Antibody variants against a bacterial thioredoxin-dependent peroxiredoxin

Target peroxiredoxin: MVEVGKKAPLFSLKNQDGKTIKLADFKGKNVVLYFYPKDNTSGCTQEACNFRDEFPKFAEVDAVILGVSPDSVESHKKFIAKYELPFMLLSDENKEVLEKYDVWKEKSMYGRKYMGVERSTFIIDIDGKIKKIFRKVKVANHNNEVLEALKG

Starting Fv, with heavy (HC) and light (LC) chains each numbered sequentially: VH: QVQLVQSGAEVKKPGASVKVSCKASGYTFTDHNLNWMRQAPGQGLEWMGWIIPVLDEATYADKFQGRVTFTLDTSISTAYMELSRLRSDDTAVYYCARREGGLYYKRPALGIWGQGTLVTVSS VL: DVVMTQSPLSLPVTLGQPASISCRSSQSLKGGRSPGFLHWYLQKPGQSPQLLIYLVSFRDSGVPDRFSGSGSGTDFTLKISRVEAEDVGVYYCMQSSQKPHTFGQGTKLEIK

Computed backbone of the complex, before any changes:
């Protein structure tokens, strides 16, 4: 169960370069862990670009940004290169981490049901505890509300 | 050791074309974007554009659109810049440079530069 | 295009004295984004440019701590706390926030 004040579920995922990244490696740093549906779509591109554009502010507070989606390592590599993203994207093709964070949800569009990623952001403090959870994220201004939560 | 090694100096007449090569070594070629710049004698640096090897896609500064082409030969880890319809004011040192990366933070800056290629355009 | 304006363009400095270089970005209604993707390069005589500072204030590996960068909005500064002979060359700021990426005109630092 993910909730504020509890330890964030640990994971091990490959990044865009095929390297294994463990959440535990970021003890001592604030982590912005965000989940998004799919590379190169309009909303997901805007979200990543907003984080990119404000990246100096996140770097100033020594925060690590990690994006997670079910896309492949190769898809992430291309997405990062195309938009010059200065942070890592992690591949969760098996949806194991998406399920651990309770962001792999049943969705409905025009009467059709399907499974997908509920756009969500978790702020994990230097001790590995969840400090803030944003669910059903609206992309507009989200980078600013994340920065505010890192300060508080 | 990470290196970008460029082709040698060239002398061209107005109206000709030039193709400058940039051979990469010491890293996986498709992991980093390559930028092209030029520097006229006694002048500052000018960005010409970049190429994304993993996508084989190029972006050109508007000033050079239609005259410059960036290409790749990934089998030999080499990028090329071809500038056509040369004018005397195209006389410059041309540089390729690699955008850097890191584990936590990619450095969106040009950390590894080629040695430069002097292209002289004179009648 | 974002215009990067450096000041001064020529900077004679006595060895051991501080130096300061200003870089200002233009405002563009079409661009809109902060030029916080601002970097500093040094081109020593007869050499290719080398990265000094990235993202306003981060020193590249091997850059001495006498070099520091600061700034926000449209105004950025590179400082050298004590100039050494090896610091001679032309300093460029560069923005990579918007395409085309653009450089300042350069500041030539010389020992007087």
């Amino acid at each position: 169960m993910v909730e504020v004040g509890k330890k964030a579920p640990l994971f091990s995922l490959k990044n865009q370069d095929g390297k294994t990244i463990k959440l535990a490696d970021f003890k001592g740093k604030n982590v912005v862990l965000y989940f998004y549906p799919k590379d190169n779509t309009s909303g997901c591109t805007q979200e990543a670009c907003n984080f990119r554009d404000e990246f100096p502010k996140f770097a100033e507070v020594d925060a690590v940004i990690l994006g997670v989606s079910p896309d492949s390592v190769e898809s992430h590599k291309k997405f990062i290169a195309k938009y010059e993203l200065p942070f890592m994207l992690l591949s969760d093709e098996n949806k194991e981490v998406l399920e651990k964070y309770d962001v792999w949800k049943e969705k409905s569009m025009y009467g059709r049901k399907y499974m997908g990623v509920e756009r969500s952001t978790f702020i994990i403090d230097i001790d590995g505890k969840i400090k803030k959870i944003f669910r059903k994220v609206k992309v507009a201004n989200h980078n600013n509300e994340v920065l505010e939560a890192l300060k508080g | 050791q990470v290196q970008l090694v460029q082709s040698g100096a060239e002398v061209k007449k107005p109206g000709a074309s030039v193709k400058v090569s940039c051979k990469a070594s010491g890293y996986t070629f498709t992991d980093h974007n390559l930028n092209w710049m030029r520097q006229a004698p006694g002048q500052g640096l000018e960005w010409m554009g970049w190429i994304i090897p993993v996508l084989d896609e190029a972006t050109y500064a508007d000033k050079f659109q239609g005259r410059v082409t960036f290409t790749l030969d990934t089998s030999i880890s080499t990028a090329y810049m071809e500038l056509s319809r040369l004018r005397s004011d195209d006389t410059a040192v041309y540089y390729c440079a690699r955008r850097e990366g890191g584990l936590y933070y990619k450095r969106p800056a040009l950390g590894i530069w080629g040695q430069g290629t002097l292209v002289t355009v004179s009648s | 295009d974002v215009v990067m304006t450096q000041s001064p363009l020529s900077l004679p400095v006595t060895l051991g004295q501080p130096a300061s270089i200003s870089c200002r970005s233009s405002q563009s209604l079409k661009g809109g984004r902060s030029p916080g993707f601002l970097h500093w390069y040094l081109q020593k005589p007869g050499q290719s440019p080398q990265l000094l500072i990235y993202l306003v204030s981060f020193r590249d590996s091997g850059v001495p701590d006498r070099f520091s960068g600061s700034g926000s909005g449209t105004d950025f500064t590179l400082k050298i706390s004590r100039v050494e002979a090896e610091d001679v060359g032309v300093y460029y700021c560069m923005q990579s926030s918007q395409k085309p990426h653009t450089f300042g005109q350069g500041t030539k630092l010389e020992i007087k």

All structures and shifts in binding described here come from computationally predicting and scoring interfaces, not from measurement.

Round 1. In the starting design, our first reference, LC Gly36 grazes target Pro56 and LC Phe58 rests against target Ala59. What does LC G36Q+F58Y do?

Prediction: The variant scores far below the reference and cannot be placed reliably on the target. Glutamine may crowd a tight turn, or the added hydroxyl may suit the alanine contact poorly; the pair does not separate these possibilities.

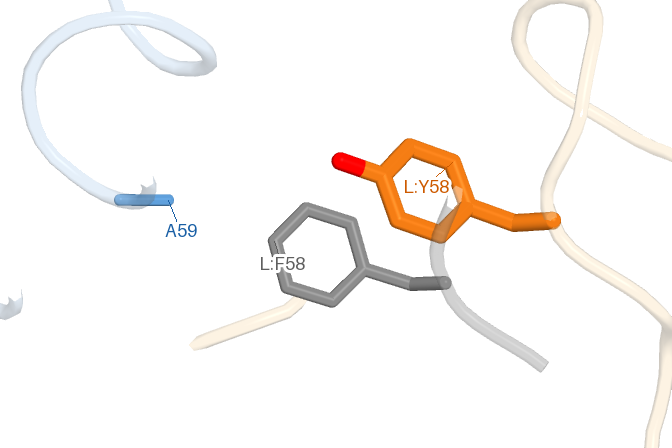
LC F58Y beside target Ala59, with the old side chain gray, the new one orange and the target blue. Here and below, any dashes link polar atoms that lie close in one sampled model; the text follows the consensus of the predictions, so the two can differ.

Round 2. LC Leu55, in CDR-L2, lies against target Phe55. How does the shorter side chain of LC L55V fare?

Prediction: Predicted binding is reduced, and the pose becomes uncertain. Valine is still hydrophobic, so the likely problem is insufficient reach toward the aromatic ring.

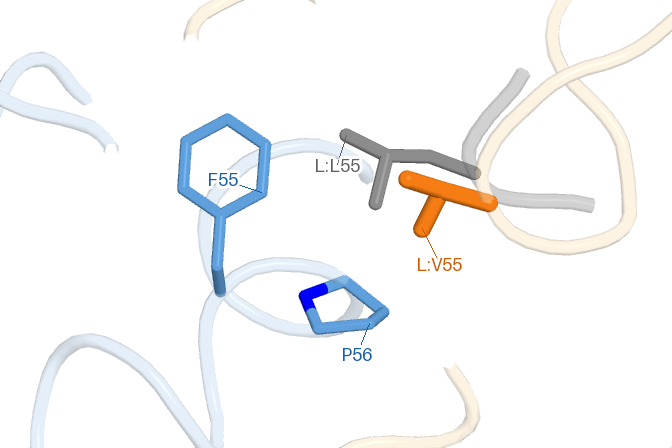
LC L55V with target Phe55 and Pro56.

Round 3. HC Glu100 and Pro108 sit in CDR-H3, neither in steady contact with the target. What should we expect from HC E100D+P108N?

Prediction: Predicted affinity is much lower, with no dependable pose. Direct contacts do not explain this. One or both residues may hold the loop in shape, as proline often does by restricting the backbone.

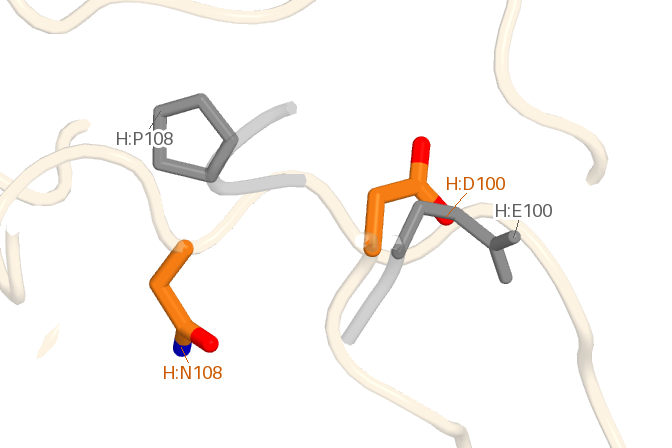
HC E100D+P108N, with the old binder laid onto the new pose.

Round 4. HC Arg99 forms a salt bridge with target Glu84 and hydrogen-bonds to its backbone. HC Lys106 leans on target Ile80 and shares a backbone hydrogen bond with target Pro86. What follows from HC R99A+K106V?

Prediction: Modelled binding falls sharply, and no convincing complex emerges. Alanine cannot pair with glutamate, and valine lacks lysine's reach, so either change could contribute.

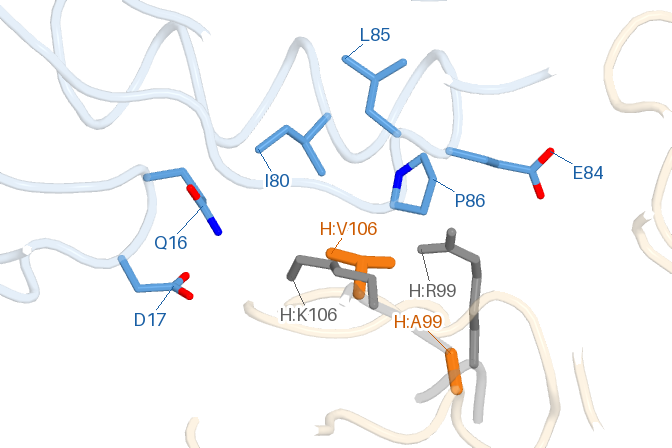
HC R99A+K106V with target residues including Ile80, Glu84 and Pro86.

Round 5. In CDR-H2, HC Leu55 lies against Lys78 and Lys82 on a target helix. How does the polar HC L55N compare?

Prediction: It scores below the reference. Asparagine keeps only the Lys78 contact. HC Thr30 also loses its hydrogen bond to target Lys77, although HC Leu103 now meets target Lys19. Leucine probably fits better along the lysines' hydrocarbon stems.

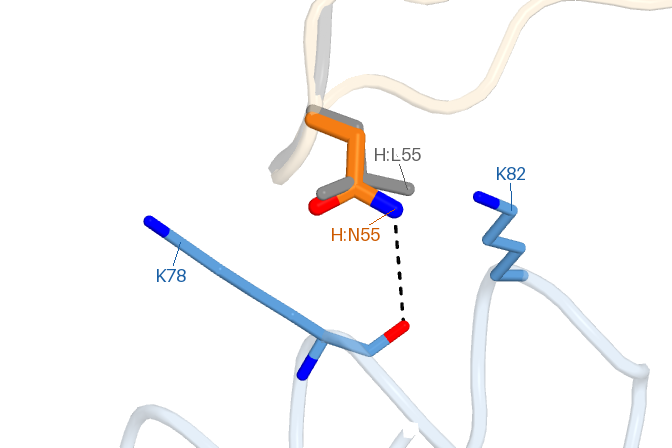
HC L55N with target Lys78 and Lys82.

Round 6. HC Asp31, in CDR-H1, makes a salt bridge with target Lys77 but also sits near target Asp17. HC Leu103 just brushes target Met88. Where does HC D31S+L103A leave us?

Prediction: Predicted binding is improved, and this becomes the reference. HC Ser31 hydrogen-bonds to Asp17, while HC Ala103 still skims Met88. Elsewhere, packing is gained at target Val64 and Glu60, while some is lost at target Phe55 and Asp53, along with the backbone bond to target Pro86. Relieving repulsion between two aspartates plausibly outweighs the lost salt bridge, though neither change is tested alone.

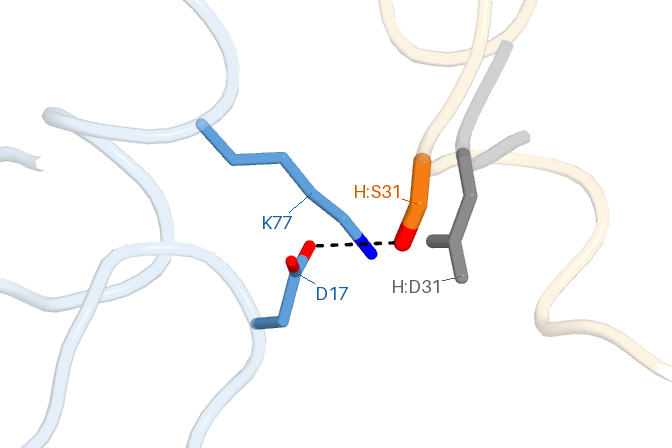
HC D31S with target Asp17 and Lys77.

Round 7. HC Ile52 sits against target Ala81, and LC Gly36 lightly touches target Pro56. What happens when HC I52F + LC G36A enlarges both?

Prediction: Computed affinity drops far below that of the reference, leaving the pose unresolved. The ring may be too bulky beside the helix, or the LC loop may need glycine's flexibility, which would also fit round 1.

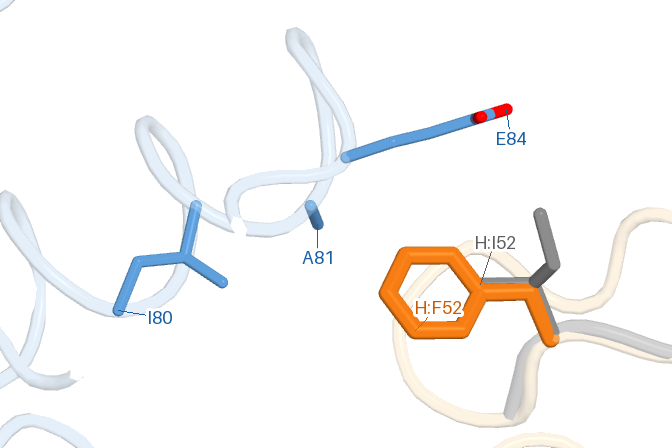
HC I52F with target Ile80, Ala81 and Glu84, the old binder laid onto the new pose.

Round 8. HC Tyr104 contacts target Phe26, Lys29 and Val64, while LC Phe37 lies against target Arg52. What comes of HC Y104N + LC F37A?

Prediction: Predicted binding is greatly reduced, and the new contacts cannot be assigned with confidence. Losing aromatic surface at separate patches is the likely cause, but each ring's share is unknown.

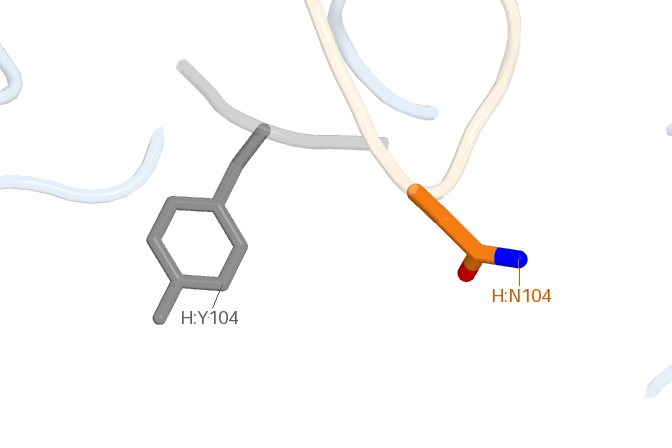
HC Y104N, with the old binder superimposed on the new pose.

Round 9. HC Tyr105 touches target Lys29, and LC Phe58 covers target Ala59 and Glu60. How do aliphatic side chains fare here, in HC Y105L + LC F58I?

Prediction: The pair scores far below the reference, without a trustworthy pose. Hydrophobicity alone seems insufficient, and at least one site may need a ring's breadth.

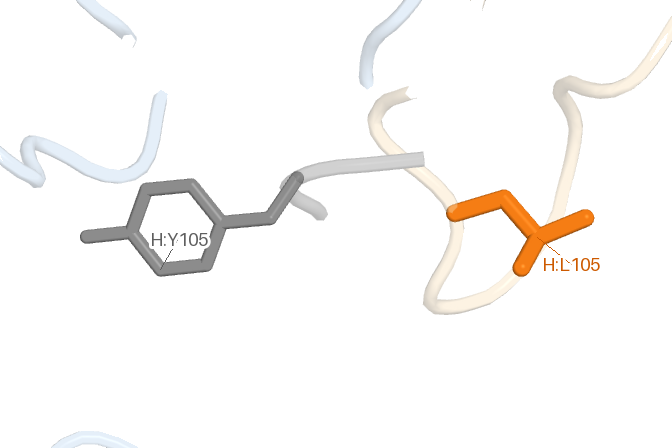
HC Y105L, with the old binder laid onto the new pose.

Round 10. LC Phe37, in CDR-L1, rests on target Arg52. What does adding a hydroxyl through LC F37Y do?

Prediction: Predicted affinity is much higher, making this the new reference. LC Tyr37 hydrogen-bonds to the Arg52 backbone and packs against target Pro56. LC Arg33 now meets target Asp53 and Glu84, though it approaches the like-charged Arg52, and LC Phe58 leaves target Glu60. The hydroxyl probably anchors the loop while preserving the ring's packing surface.

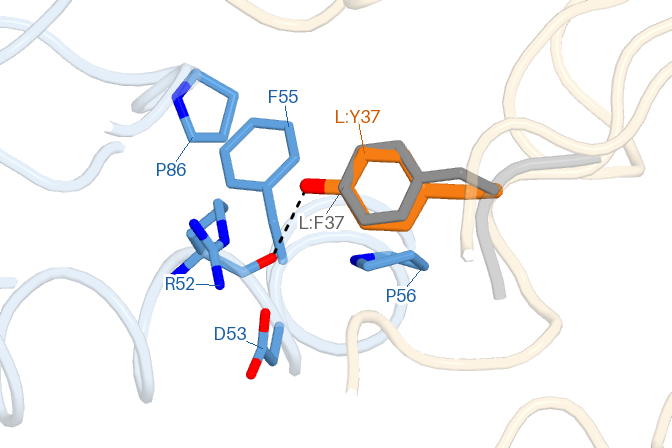
LC F37Y with target Arg52, Asp53, Phe55, Pro56 and Pro86.

Round 11. Neither LC Leu29 in CDR-L1 nor LC His101 in CDR-L3 touches the target consistently. What should we expect from LC L29R+H101Y?

Prediction: The variant scores above the reference and replaces it. LC Arg29 forms a salt bridge with target Glu54, LC Tyr101 hydrogen-bonds to target Glu84, and HC Tyr104 gains packing against target Met88. Both longer side chains appear to reach acidic partners their predecessors miss, so the credit cannot be assigned to either alone.

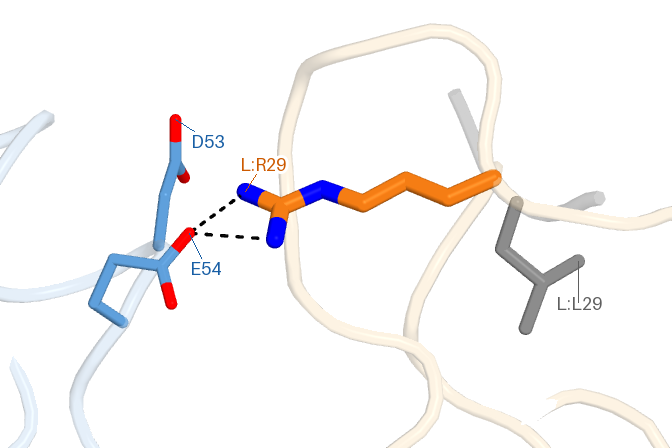
LC L29R with target Asp53 and Glu54.

Round 12. HC Leu55 lies along target Lys78 and Lys82, while LC Leu55 meets target Phe55. What is the effect of HC L55E + LC L55W?

Prediction: Modelled binding is reduced. The tryptophan spreads across target Phe55, Pro56 and Ala59, and backbone bonds to target Asp53 and Pro86 appear, but LC Ser34 loses its packing against Pro56. The glutamate touches only Lys78 and makes no salt bridge. As in round 5, losing the HC leucine may be the cost, though tryptophan could also disturb its neighbours.

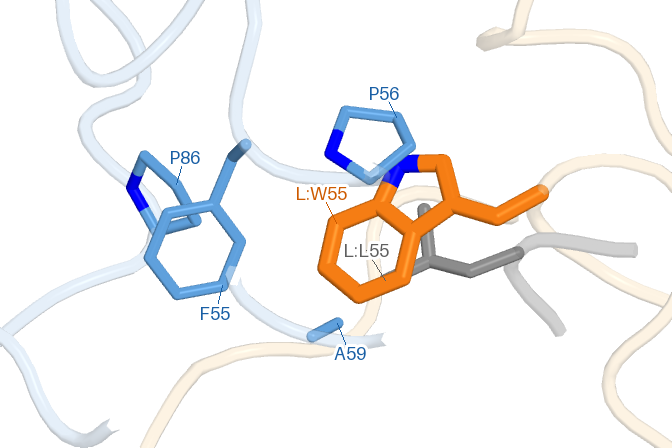
LC L55W with target Phe55, Pro56, Ala59 and Pro86.

Round 13. HC Val54 contacts target Lys77 and Lys78. LC Tyr37 lies against target Arg52 and Pro56 and bonds to the Arg52 backbone. How does HC V54Y + LC Y37A compare?

Prediction: Expected affinity is far lower, and no reliable arrangement is found. Alanine removes both the ring and the hydroxyl favored in round 10, making it the likelier cause, although the HC change may add to the loss.

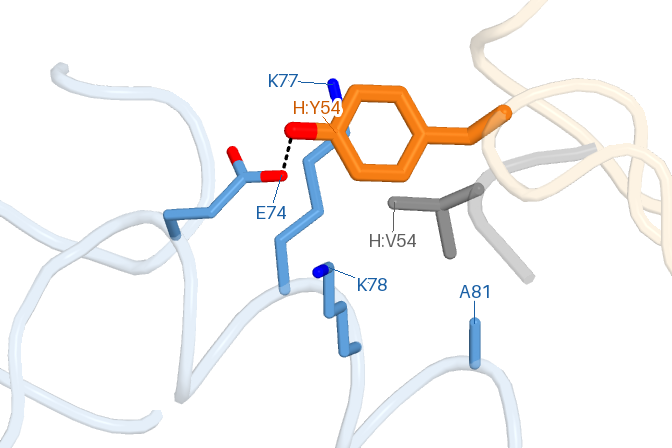
HC V54Y with target Glu74, Lys77, Lys78 and Ala81.

Round 14. HC Asn33 hydrogen-bonds to the backbone of target Ala81. LC Ser34 touches target Pro56 and pairs backbone to backbone with target Asp53. What happens with HC N33S + LC S34G?

Prediction: Predicted binding is greatly reduced. HC Ser33 has no lasting contact, and LC Gly34 keeps the backbone bond but loses Pro56. Serine is probably too short to replace asparagine, and glycine may loosen its loop.

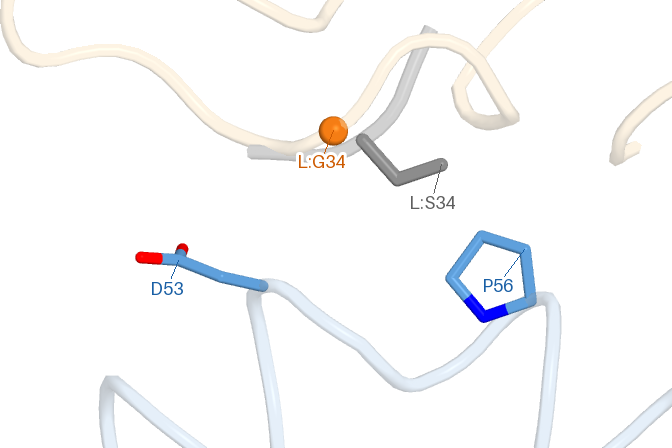
LC S34G with target Asp53 and Pro56.

Round 15. Staying with HC Asn33 and its bond to the target Ala81 backbone, what does the larger HC N33W do alone?

Prediction: It scores far below the reference. Tryptophan packs against target Ala81 and Glu84, and HC Ser31 gains a bond to target Lys77, but the asparagine's bond disappears and HC Ile52 loses Ala81. This site seems to need a compact, well-placed polar group more than extra surface.

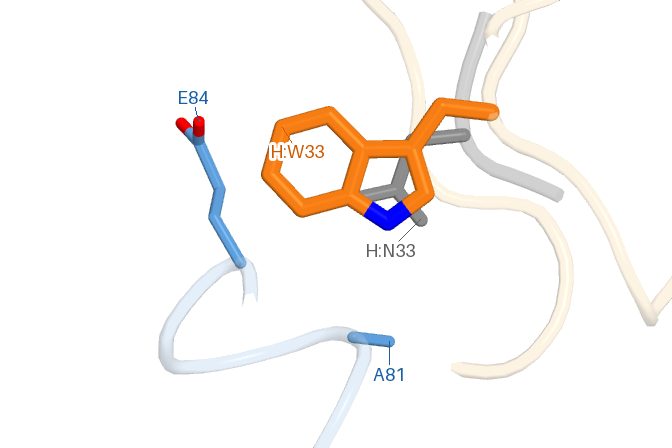
HC N33W with target Ala81 and Glu84.

Round 16. HC Val54 rests on target Lys77 and Lys78, and HC Gly102 skims target Asn15, Gln16 and Asp17. What follows from HC V54Y+G102T?

Prediction: Computed affinity is lower. Tyrosine keeps both lysine contacts, threonine finds no steady partner, and HC Asn33 loses its bond to target Ala81, although HC Ser31 gains one to Lys77. Added bulk at either site may shift the loops. The milder loss than in round 13 supports a role for LC Y37A there.

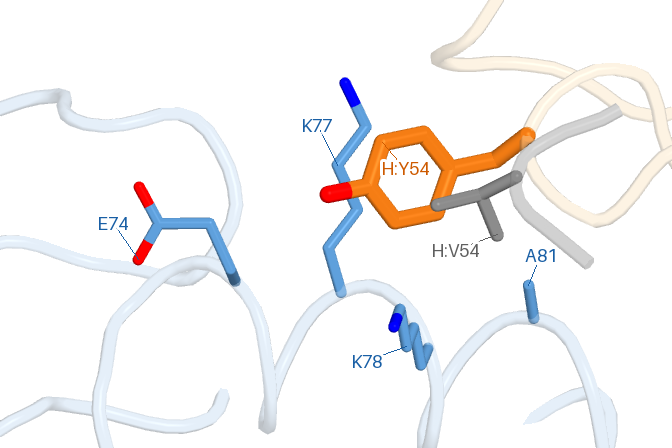
HC V54Y beside target Glu74, Lys77, Lys78 and Ala81.

Round 17. What if HC V54A trims that same valine, which touches target Lys77 and Lys78?

Prediction: Predicted binding is essentially unchanged, and the reference stays. Alanine keeps Lys77 but loses Lys78, and HC Tyr104 loses target Met88. Those lost contacts apparently contribute little.

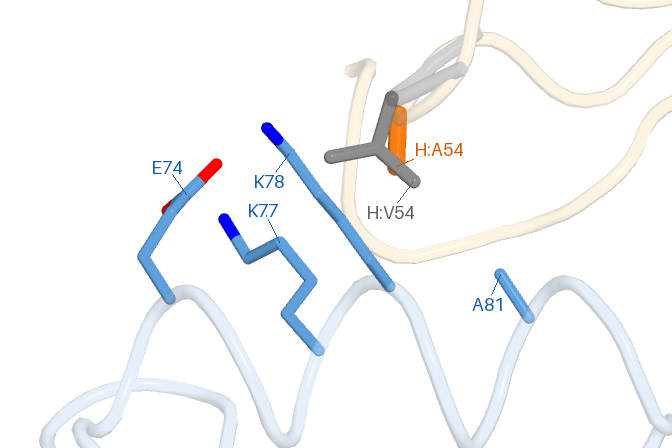
HC V54A with target Glu74, Lys77, Lys78 and Ala81.

The best design is the reference from round 11, carrying HC D31S+L103A and LC L29R+F37Y+H101Y. It scores far above the start, with a confidently predicted interface.

Its sequence: VH: QVQLVQSGAEVKKPGASVKVSCKASGYTFTSHNLNWMRQAPGQGLEWMGWIIPVLDEATYADKFQGRVTFTLDTSISTAYMELSRLRSDDTAVYYCARREGGAYYKRPALGIWGQGTLVTVSS VL: DVVMTQSPLSLPVTLGQPASISCRSSQSRKGGRSPGYLHWYLQKPGQSPQLLIYLVSFRDSGVPDRFSGSGSGTDFTLKISRVEAEDVGVYYCMQSSQKPYTFGQGTKLEIK

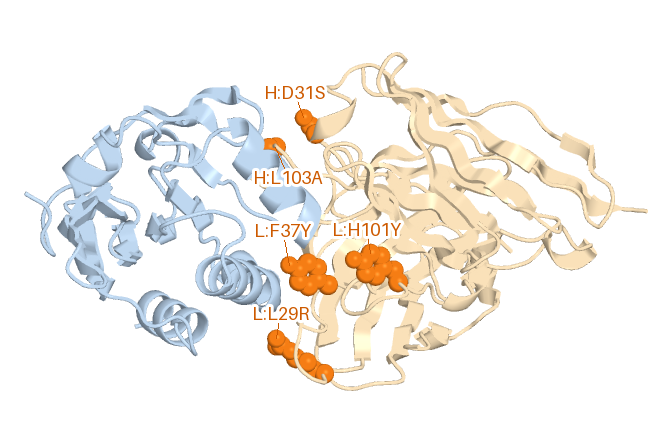
The whole final complex, with the target pale blue, the binder pale orange and side chains that differ from the start as orange spheres.

What, then, does this target want from a binder? Around target Arg52 to Ala59, the predictions favor packing combined with precise polar contacts. The clearest case is LC Tyr37, whose ring packs while its hydroxyl can reach the target backbone. Leucine is preferred to valine at LC position 55, against target Phe55. LC Ser34 and Phe58 also line this patch, though their support comes only from paired changes.

Along the target helix bearing Lys77 to Lys82, the predictions favor HC Asn33 for its backbone hydrogen bond, with aliphatic HC Ile52 and Leu55 for packing. HC position 54 accepts valine or alanine. Near the target's acidic residues, positive charges and hydrogen-bond donors are favored: HC Ser31 at Asp17, LC Arg29 at Glu54, and HC Arg99, LC Arg33 and LC Tyr101 around Glu84. HC Tyr104 supplies an aromatic contact with target Phe26.

The predictions argue against bulk at HC position 33 and polar replacements for HC Leu55, even beside lysines. Less directly, the paired changes caution against stripping interface rings or replacing loop glycines and prolines, which may shape the binding surface even where they hardly touch the target.